Nanobody variants against an adenine DNA glycosylase

The target was an adenine DNA glycosylase from Actinomycetota, a type of repair enzyme that removes mispaired adenine from DNA.

Target sequence: MVERLLAWFAVEGRALPWRGTRDPYAILVSEVMLQQTQAARVVPRYVAWLERWPTVDALAGASTADVLRAWQGLGYNRRALNLHRAAREIAANGWPDELTELPGVGRYTADAVACFAFGRAVLPVDVNVRRVLERTGGSFDHTCAQALMDLGATVCIARVPRCGECPLAEECPSRGRRFEPLRRQGPFEGSFRQRRAAALRALLDGVDPRDEEAVAALARDGLVPSLPD

Starting nanobody (VHH) sequence: EVQLVESGGGLVQAGGSLRLFCAASGFTFRDYIMAWLRQAPGKRREWVAMIDEFDVTAYADSVKDRFTISRDNAKNTVSLQMNSLKPEDTAIYFCAAYPLRDTADYFEPNHWGQGTQVTVSS

Backbone model:
């Protein structure tokens, strides 16, 4: 399985901008953005973020308002505040040995930074990698991490896997099965997230959001910005 | 019906410039991330430039500082200004659209154009 997977990845792997670096700061930024945001949406924001704050020290010195402006459109804006706090902690104290000590860094994000930036022998397991491991029953080490992520993202997808395109199909016990997604969002949740995003944008622009419910929700999450500009 | 129609391709000498256009119809254009991708002969398709709903842009390293993506939400168009063209920029260029709200799917565009050929002679 490993040899077929890596041969496939050499030809079909995604050209994502965060894959061209071992900088732990750049990898942390990408992994925090990817926590609940699709890669296509992350790409332009990641690139713009690193152009503006190319180092952890630069981000640590940024204002909260500028951080939230740069995060617009990614959603789940507490991630931006936690990333900013993490940058300040790293700037002050250096990178901790246990990365989960950083704000907003759970086990997956810690393992991803440890694997991709620090070269540690730990396989980061996101929802895509977990699905591939569960469906194939295969044993893969950390050298397969990006290949497993891409296989899960583009071939072994959640509902109707593209087994005809899968390099592991001959040995896969799950070949040809259909699956239900692990998670669904309700229509109301999608709509309220849109209203929250619009309200935050208005507040950052100094405009009345005209949405008291959305502003109250932003306030409960600590997302009502102080605007030095 | 969703349509993405590219134009502006052609033959140009190295060091020259071209501007590509993409006309979009059949969807709510402002709610999409727009991109240009390219495919050279014998190579896989690669993204070139992306622009989101806030006009935040990203470029592949190979085209950075030479190419400029822009969008016009009033006209439902995306353009790619290509300057200082090199023979390695020779490819079919595709306009693509990614939805903002597709949280279940991954890095694949929902819609593609037919492509426009760009050929850069040395």
């Amino acid at each position: 399985m490993v040899e077929r997977l890596l041969a496939w990845f050499a030809v079909e792997g995604r050209a994502l901008p965060w894959r061209g670096t071992r900088d732990p700061y750049a990898i942390l930024v990408s992994e925090v953005m990817l926590q609940q945001t699709q890669a296509a949406r992350v790409v332009p924001r990641y690139v713009a973020w690193l152009e503006r704050w190319p180092t952890v020290d630069a981000l640590a010195g940024a204002s909260t308002a500028d951080v939230l402006r740069a995060w617009q459109g990614l959603g789940y804006n507490r991630r931006a505040l936690n990333l900013h706090r993490a940058a300040r902690e790293i700037a002050a104290n250096g990178w901790p040995d246990e990365l989960t000590e950083l704000p907003g860094v759970g086990r997956y994000t810690a393992d991803a930074v440890a694997c991709f930036a620090f070269g540690r022998a730990v396989l980061p397991v996101d929802v895509n990698v977990r699905r591939v491991l569960e469906r194939t029953g295969g044993s893969f080490d950390h050298t397969c991490a990006q290949a497993l992520m891409d296989l899960g993202a583009t071939v072994c997808i959640a509902r109707v896997p593209r087994c005809g395109e899968c390099p592991l199909a001959e040995e896969c016990p799950s070949r040809g099965r259909r699956f239900e997604p692990l998670r669904r969002q309700g229509p109301f949740e999608g709509s309220f997230r849109q209203r929250r995003a619009a309200a935050l944008r208005a507040l950052l622009d100094g405009v009345d959001p005209r949405d008291e419910e959305a502003v109250a929700a932003l306030a409960r999450d600590g997302l009502v910005p102080s605007l030095p500009d | 019906e969703v349509q993405l129609v590219e134009s502006g391709g052609g033959l140009v000498q190295a060091g020259g410039s071209l501007r590509l256009f993409c006309a979009a119809s059949g969807f709510t254009f402002r709610d999409y991330i727009m991109a240009w991708l390219r495919q050279a002969p014998g190579k896989r398709r690669e993204w070139v430039a992306m622009i989101d709903e806030f006009d935040v842009t990203a470029y592949a390293d190979s085209v950075k500082d030479r190419f400029t993506i822009s969008r016009d939400n009033a006209k439902n168009t995306v353009s790619l200004q290509m300057n200082s063209l090199k023979p390695e920029d020779t490819a079919i260029y595709f306009c693509a659209a990614y939805p903002l709200r597709d949280t279940a799917d991954y890095f694949e565009p929902n819609h593609w154009g037919q492509g426009t050929q760009v050929t850069v002679s040395s």

The site centered on the target's helical stretch from A39 to E51, where small nonpolar side chains lay beside the positively charged R41 and R45, and extended to a loop around R14. The binder met it with CDR2, CDR3, one CDR1 residue and part of its framework. Numbering is sequential along each chain and follows no antibody scheme. All structures and binding outcomes were computed, not measured. Each variant was compared with the baseline, meaning the best design up to that point.

1. F107N replaced a CDR3 phenylalanine that rested against target R14, L16, A39 and A40. When it was introduced into the baseline, predicted binding was greatly weakened, and it was dropped. The variant could not be placed reliably on the target. A small polar amide probably could not substitute for the ring on this largely nonpolar patch.

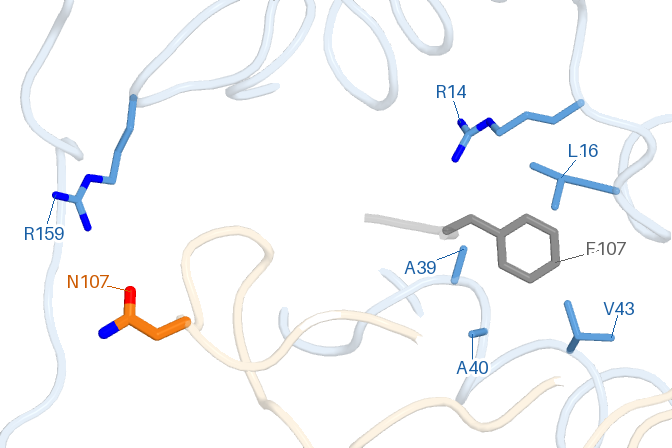
F107N laid onto the earlier design's pose, with the old side chain gray, the new one orange, and target residues including R14, L16, A39 and A40 blue. Here and below, any dashes link polar atoms that lie close in one sampled model; the discussion ignores those that don't recur across predictions.

2. V56W enlarged a CDR2 valine that sat on target P44 and R45. The computed verdict was sharply reduced binding, so valine stayed. No dependable binding geometry emerged, which suggested that the indole had too little room against the helix.

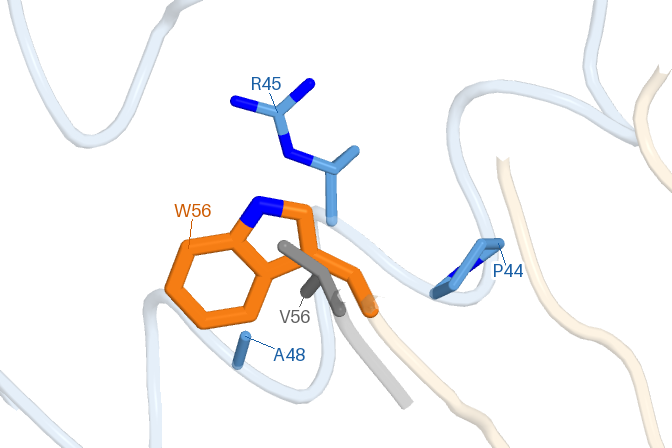
V56W with target P44, R45 and A48.

3. E53D shortened a CDR2 glutamate that formed a salt bridge with target R41. The mutation was predicted to favor binding, and this variant became the baseline. Binder D53 only grazed target R45, and framework R44 lost its contact with target V11. These contacts did not explain the gain, although the negative charge remained near the target's arginines.

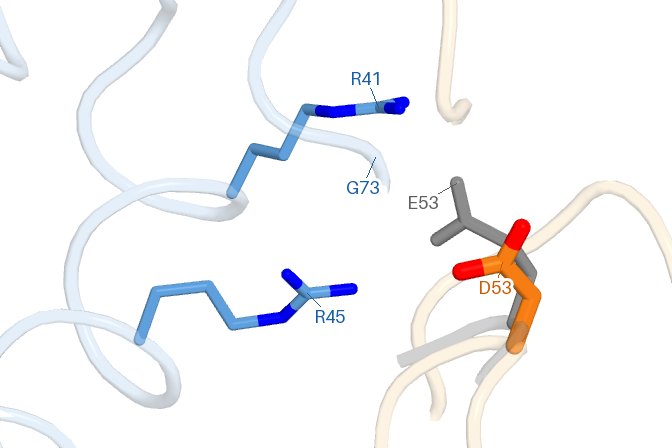
E53D with target R41, R45 and G73.

4. L100F exchanged a CDR3 leucine that lay against target R41 for an aromatic residue. With it in place, modeled binding was weakened, and leucine was retained. The ring still met R41 and gained no other partner. It may have fitted that arginine less well than the smaller, branched leucine.

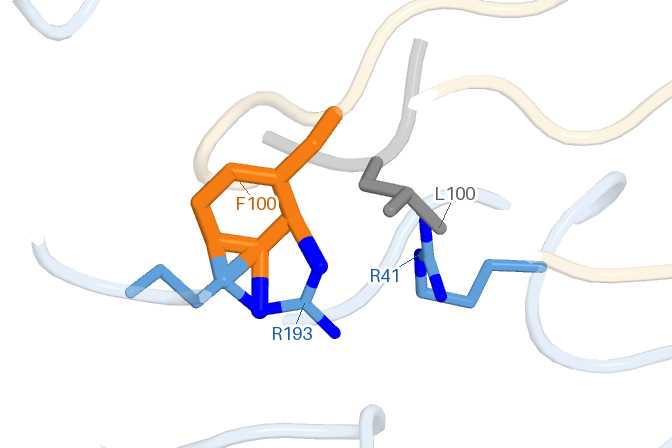
L100F with target R41 and R193, the old binder laid onto the new pose.

5. A104S added a hydroxyl to a CDR3 alanine that had no consistent target contact. The predicted verdict was essentially unchanged binding, and the mutation was not kept. The serine brushed target Q38, and binder R44 regained target V11. The position seemed too peripheral for so small a change to matter.

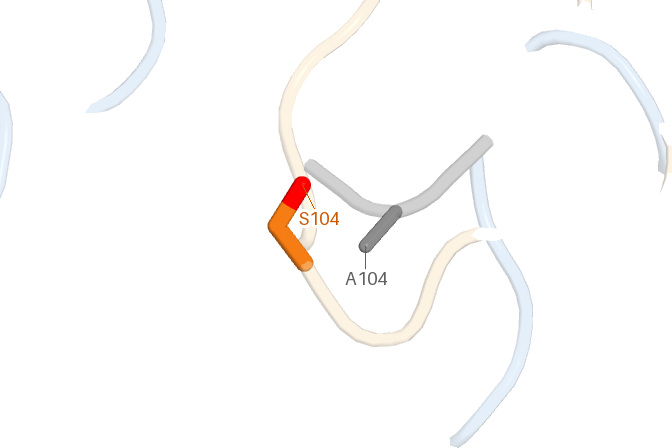
A104S, with no target residue close enough to be drawn.

6. T103Y put a large aromatic residue in place of a CDR3 threonine that made no lasting contact with the target. It disfavored binding in the model and was set aside. The tyrosine reached target Q185, but binder R44 no longer packed against target G13, nor binder W47 against target P17. The new contact may have come at the expense of the framework's fit.

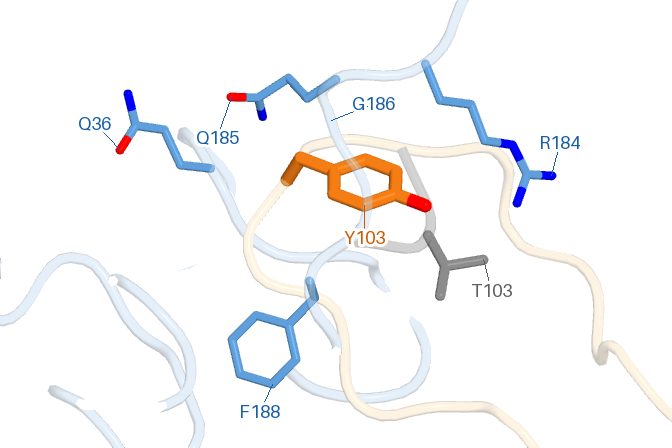
T103Y with target residues including Q36, R184, Q185 and F188, the old binder laid onto the new pose.

7. L100W placed tryptophan where the binder's leucine leaned on target R41. When it entered the baseline, computed binding was weakened, so leucine again stayed. The indole touched target R41 and A197, and the binder shifted, forming salt bridges from its D31 and D53 to target R201 while its W47 left target P17. Together with L100F, this suggested that aromatic bulk suited the position poorly, even when it brought new contacts.

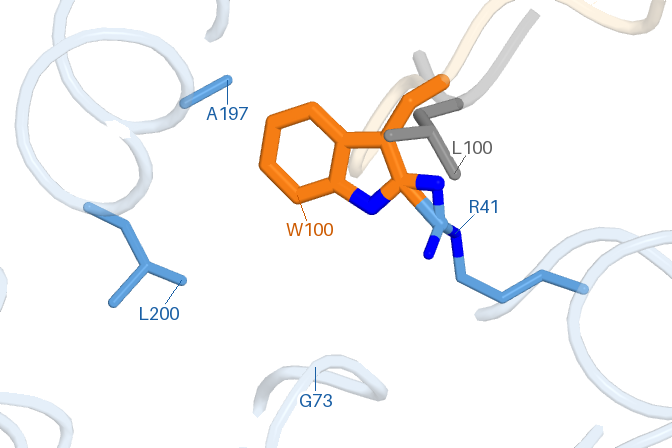
L100W with target R41, G73, A197 and L200, the old binder laid onto the new pose.

8. F107Y added a hydroxyl to the binder ring that now nestled among target R14, L16, A39, A40 and V43. The modeled verdict was reduced binding, and phenylalanine was retained. The variant's placement was too uncertain to assign contacts. The hydroxyl may have crowded the patch or been buried without a hydrogen-bond partner.

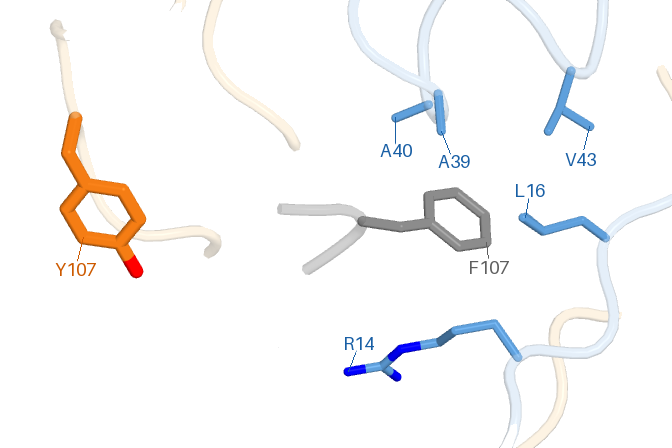
F107Y laid onto the earlier design's pose, with target R14, L16, A39, A40 and V43.

9. A58T introduced a branched, polar side chain at a CDR2 alanine lying against target V43, P44 and V47. It was predicted to disfavor binding strongly and was discarded. No trustworthy arrangement of the complex was found. Alanine's methyl group probably allowed a close approach to this nonpolar helix face that threonine obstructed.

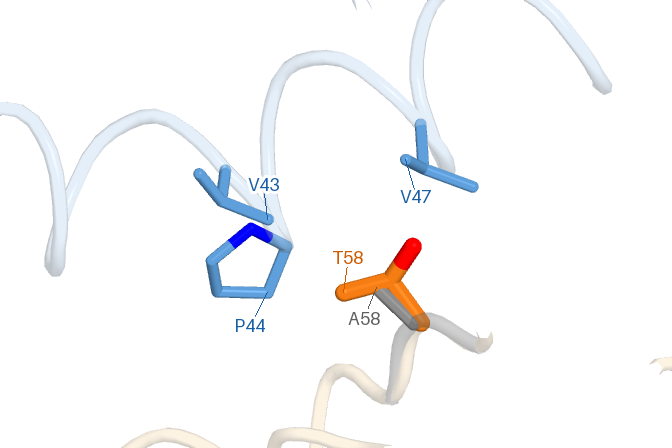
A58T laid onto the earlier design's pose, with target V43, P44 and V47.

10. T57S removed a methyl group from a CDR2 threonine that only skimmed target P44. Its introduction left predicted binding essentially unchanged, and the baseline stood. Serine touched P44 just as lightly, while binder R44 picked up target V11 and binder W47 lost target P17. The methyl group apparently contributed little, despite lying between two sensitive positions.

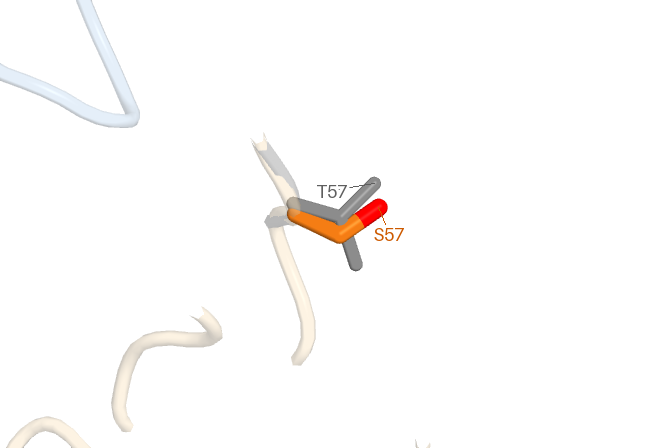
T57S, with the old binder laid onto the new pose and no target residue near enough to be drawn.

11. Y106E placed an acid at a CDR3 tyrosine that contacted target A153 and I157. The computed verdict was reduced binding, and the mutation was not carried forward. Glutamate kept only I157, and binder W47 lost target P17. A carboxylate is costly to strip of water, which may have counted against it beside these nonpolar residues.

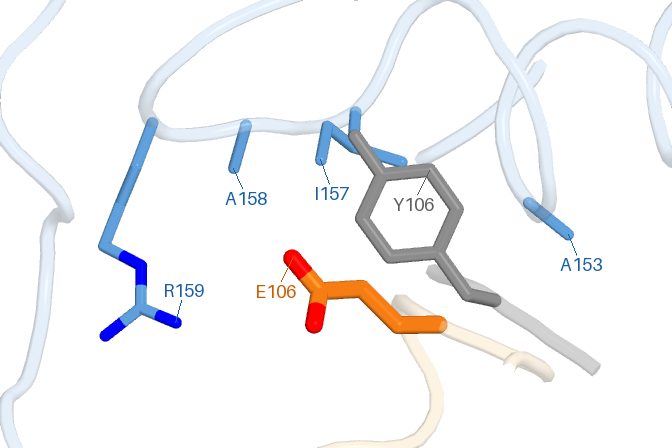
Y106E with target A153, I157, A158 and R159, the old binder laid onto the new pose.

12. P99D replaced a CDR3 proline whose backbone was hydrogen-bonded to target Q38. The mutation favored binding in the model and joined the baseline. The aspartate made no persistent target contact, and binder R44 stopped packing against target G13, so the contacts did not account for the result. A less constrained loop, or more negative charge near an arginine-rich site, may have helped.

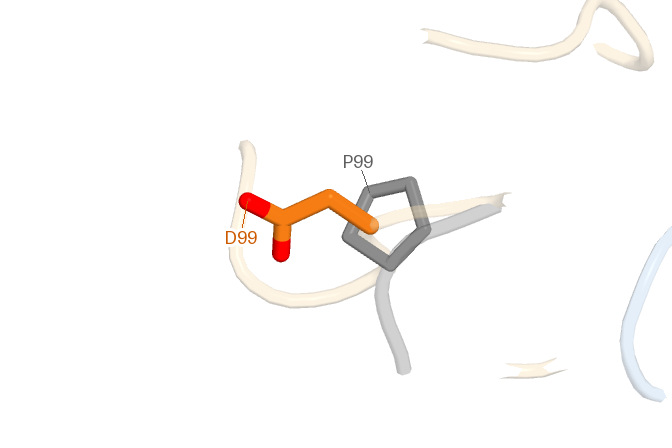
P99D, with the old binder laid onto the new pose and no target residue near enough to be drawn.

13. F54H and Y106S were made together, at a CDR2 phenylalanine resting on target Q72 and G73 and a CDR3 tyrosine by then only brushing target A153 and I157. When both were introduced, predicted binding improved, and the pair was carried forward. Binder H54 hydrogen-bonded to target R45, and binder S106 settled against target T154. Binder D105 also gained hydrogen bonds, one from its backbone to target R14 and one to the backbone of target A39. Histidine offered a polar partner and serine may have let CDR3 sit closer, but neither mutation could be credited alone.

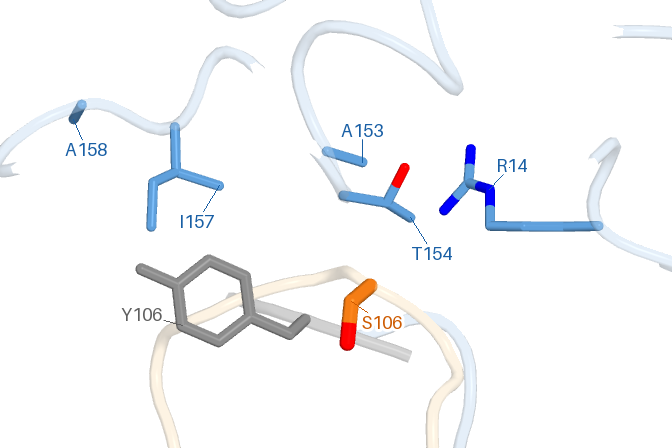
Y106S with target R14, A153, T154, I157 and A158.

14. S106D put a negative charge on the binder position that now lay against target T154. The predicted verdict was reduced binding, so serine stayed. Aspartate made only glancing contact with target R14 and A153, and binder D52 lost its packing against target P44. As with Y106E, an acid seemed ill suited here, even with an arginine nearby.

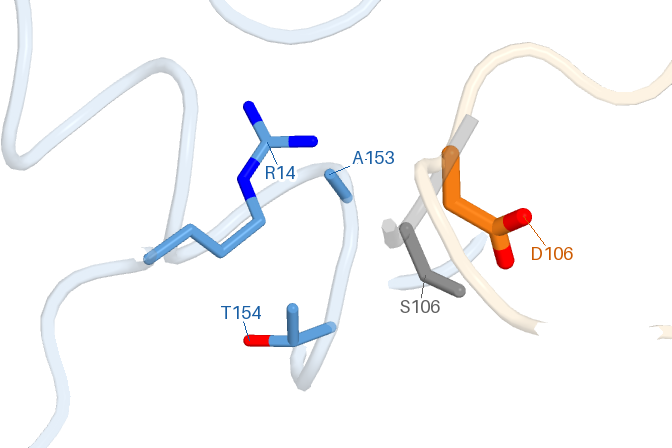
S106D with target R14, A153 and T154.

15. D105S and F107W changed two CDR3 residues. The aspartate had hydrogen-bonded to target R14 and A39 and touched Q38, while the phenylalanine had covered target L16, A39, A40 and V43. The pair disfavored computed binding and was not adopted. Tryptophan kept the ring's partners and added target R14, but serine lost the hydrogen bonds and merely grazed target N128 and A153. Binder R44 also let go of target V11 and E12. The lost bonds, the larger ring or both could have been responsible.

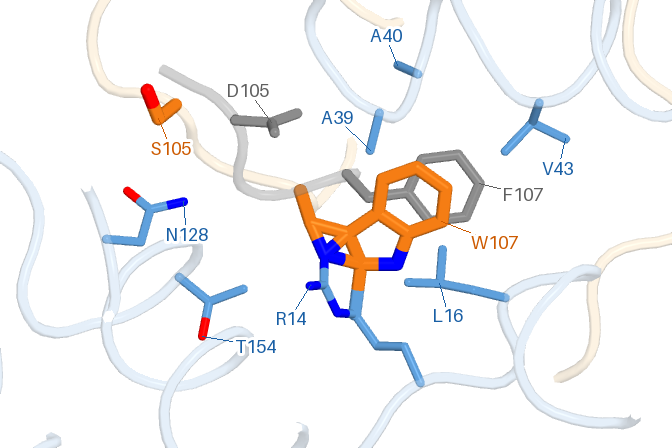
F107W and D105S with target residues including R14, L16, A39, V43 and N128.

16. S106F placed an aromatic ring where the binder's serine met target T154. With this mutation in the baseline, modeled binding was greatly weakened, and serine was retained. Phenylalanine also lay against T154, so the contacts offered no clear explanation. Its bulk may have disturbed CDR3 in this baseline, although earlier designs had accommodated tyrosine there.

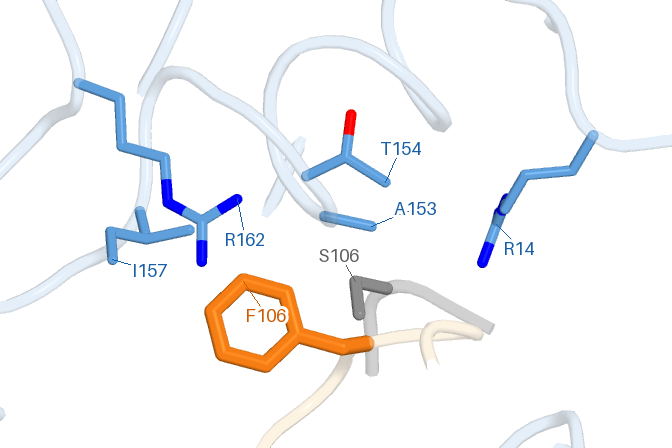
S106F with target R14, A153, T154, I157 and R162.

17. R30G removed the side chain of a CDR1 arginine that had no regular contact with the target. The computed verdict was essentially unchanged binding, and the baseline was kept. Glycine likewise found no steady partner, consistent with a position outside the interface.

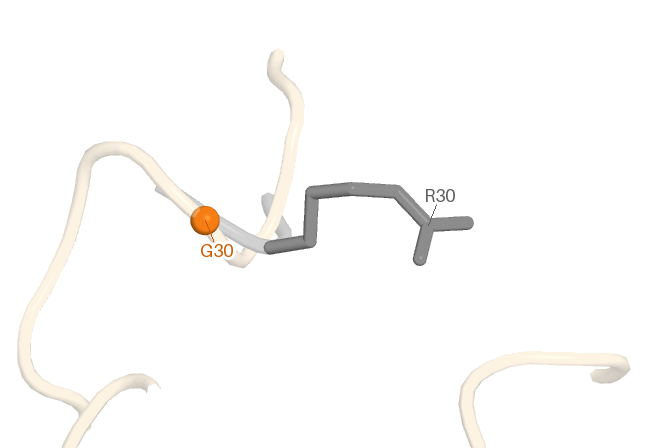
R30G, with no target residue close enough to be drawn.

The best design carried E53D, F54H, P99D and Y106S. It was predicted to bind far better than the start, with moderate confidence in its modeled interface.

Final sequence: EVQLVESGGGLVQAGGSLRLFCAASGFTFRDYIMAWLRQAPGKRREWVAMIDDHDVTAYADSVKDRFTISRDNAKNTVSLQMNSLKPEDTAIYFCAAYDLRDTADSFEPNHWGQGTQVTVSS

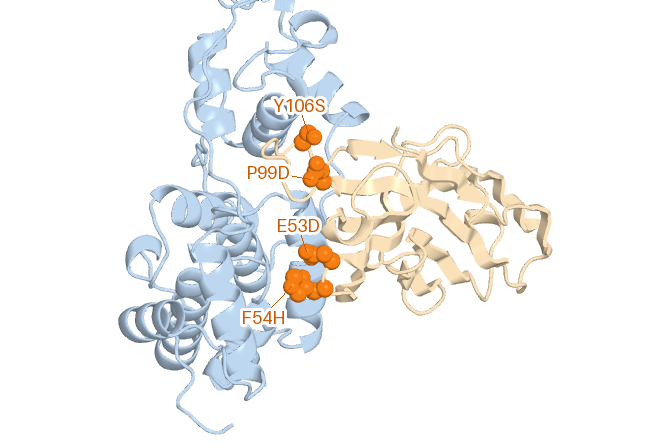
The whole final complex, with the target pale blue, the binder pale orange and the side chains that differ from the start shown as orange spheres.

The predictions favored a close nonpolar fit along the target's A39 to V47 stretch. On the binder, that meant phenylalanine at 107 against target L16, A39, A40 and V43, a compact valine at 56 against target P44 and R45, alanine at 58 against target P44 and V47, and leucine at 100 against target R41. Binder I33, R44, W47, M50 and Y98 also lined the interface but were never varied.

Around that core, the favored design met the target's arginines with acidic and polar residues. In the final model, binder D52 and D53 formed salt bridges with target R45 and R41 respectively, and binder H54 hydrogen-bonded to R45. The backbones of binder D99 and L100 bonded to target Q38, binder D105 linked target R14 and A39, and a small, neutral S106 sat against target T154. The predictions argued against asparagine or tyrosine at binder position 107, added bulk at 56 or 58, aromatics at 100, tyrosine at 103, and acids or phenylalanine at 106. The mutations tried at 30, 57 and 104 made little predicted difference.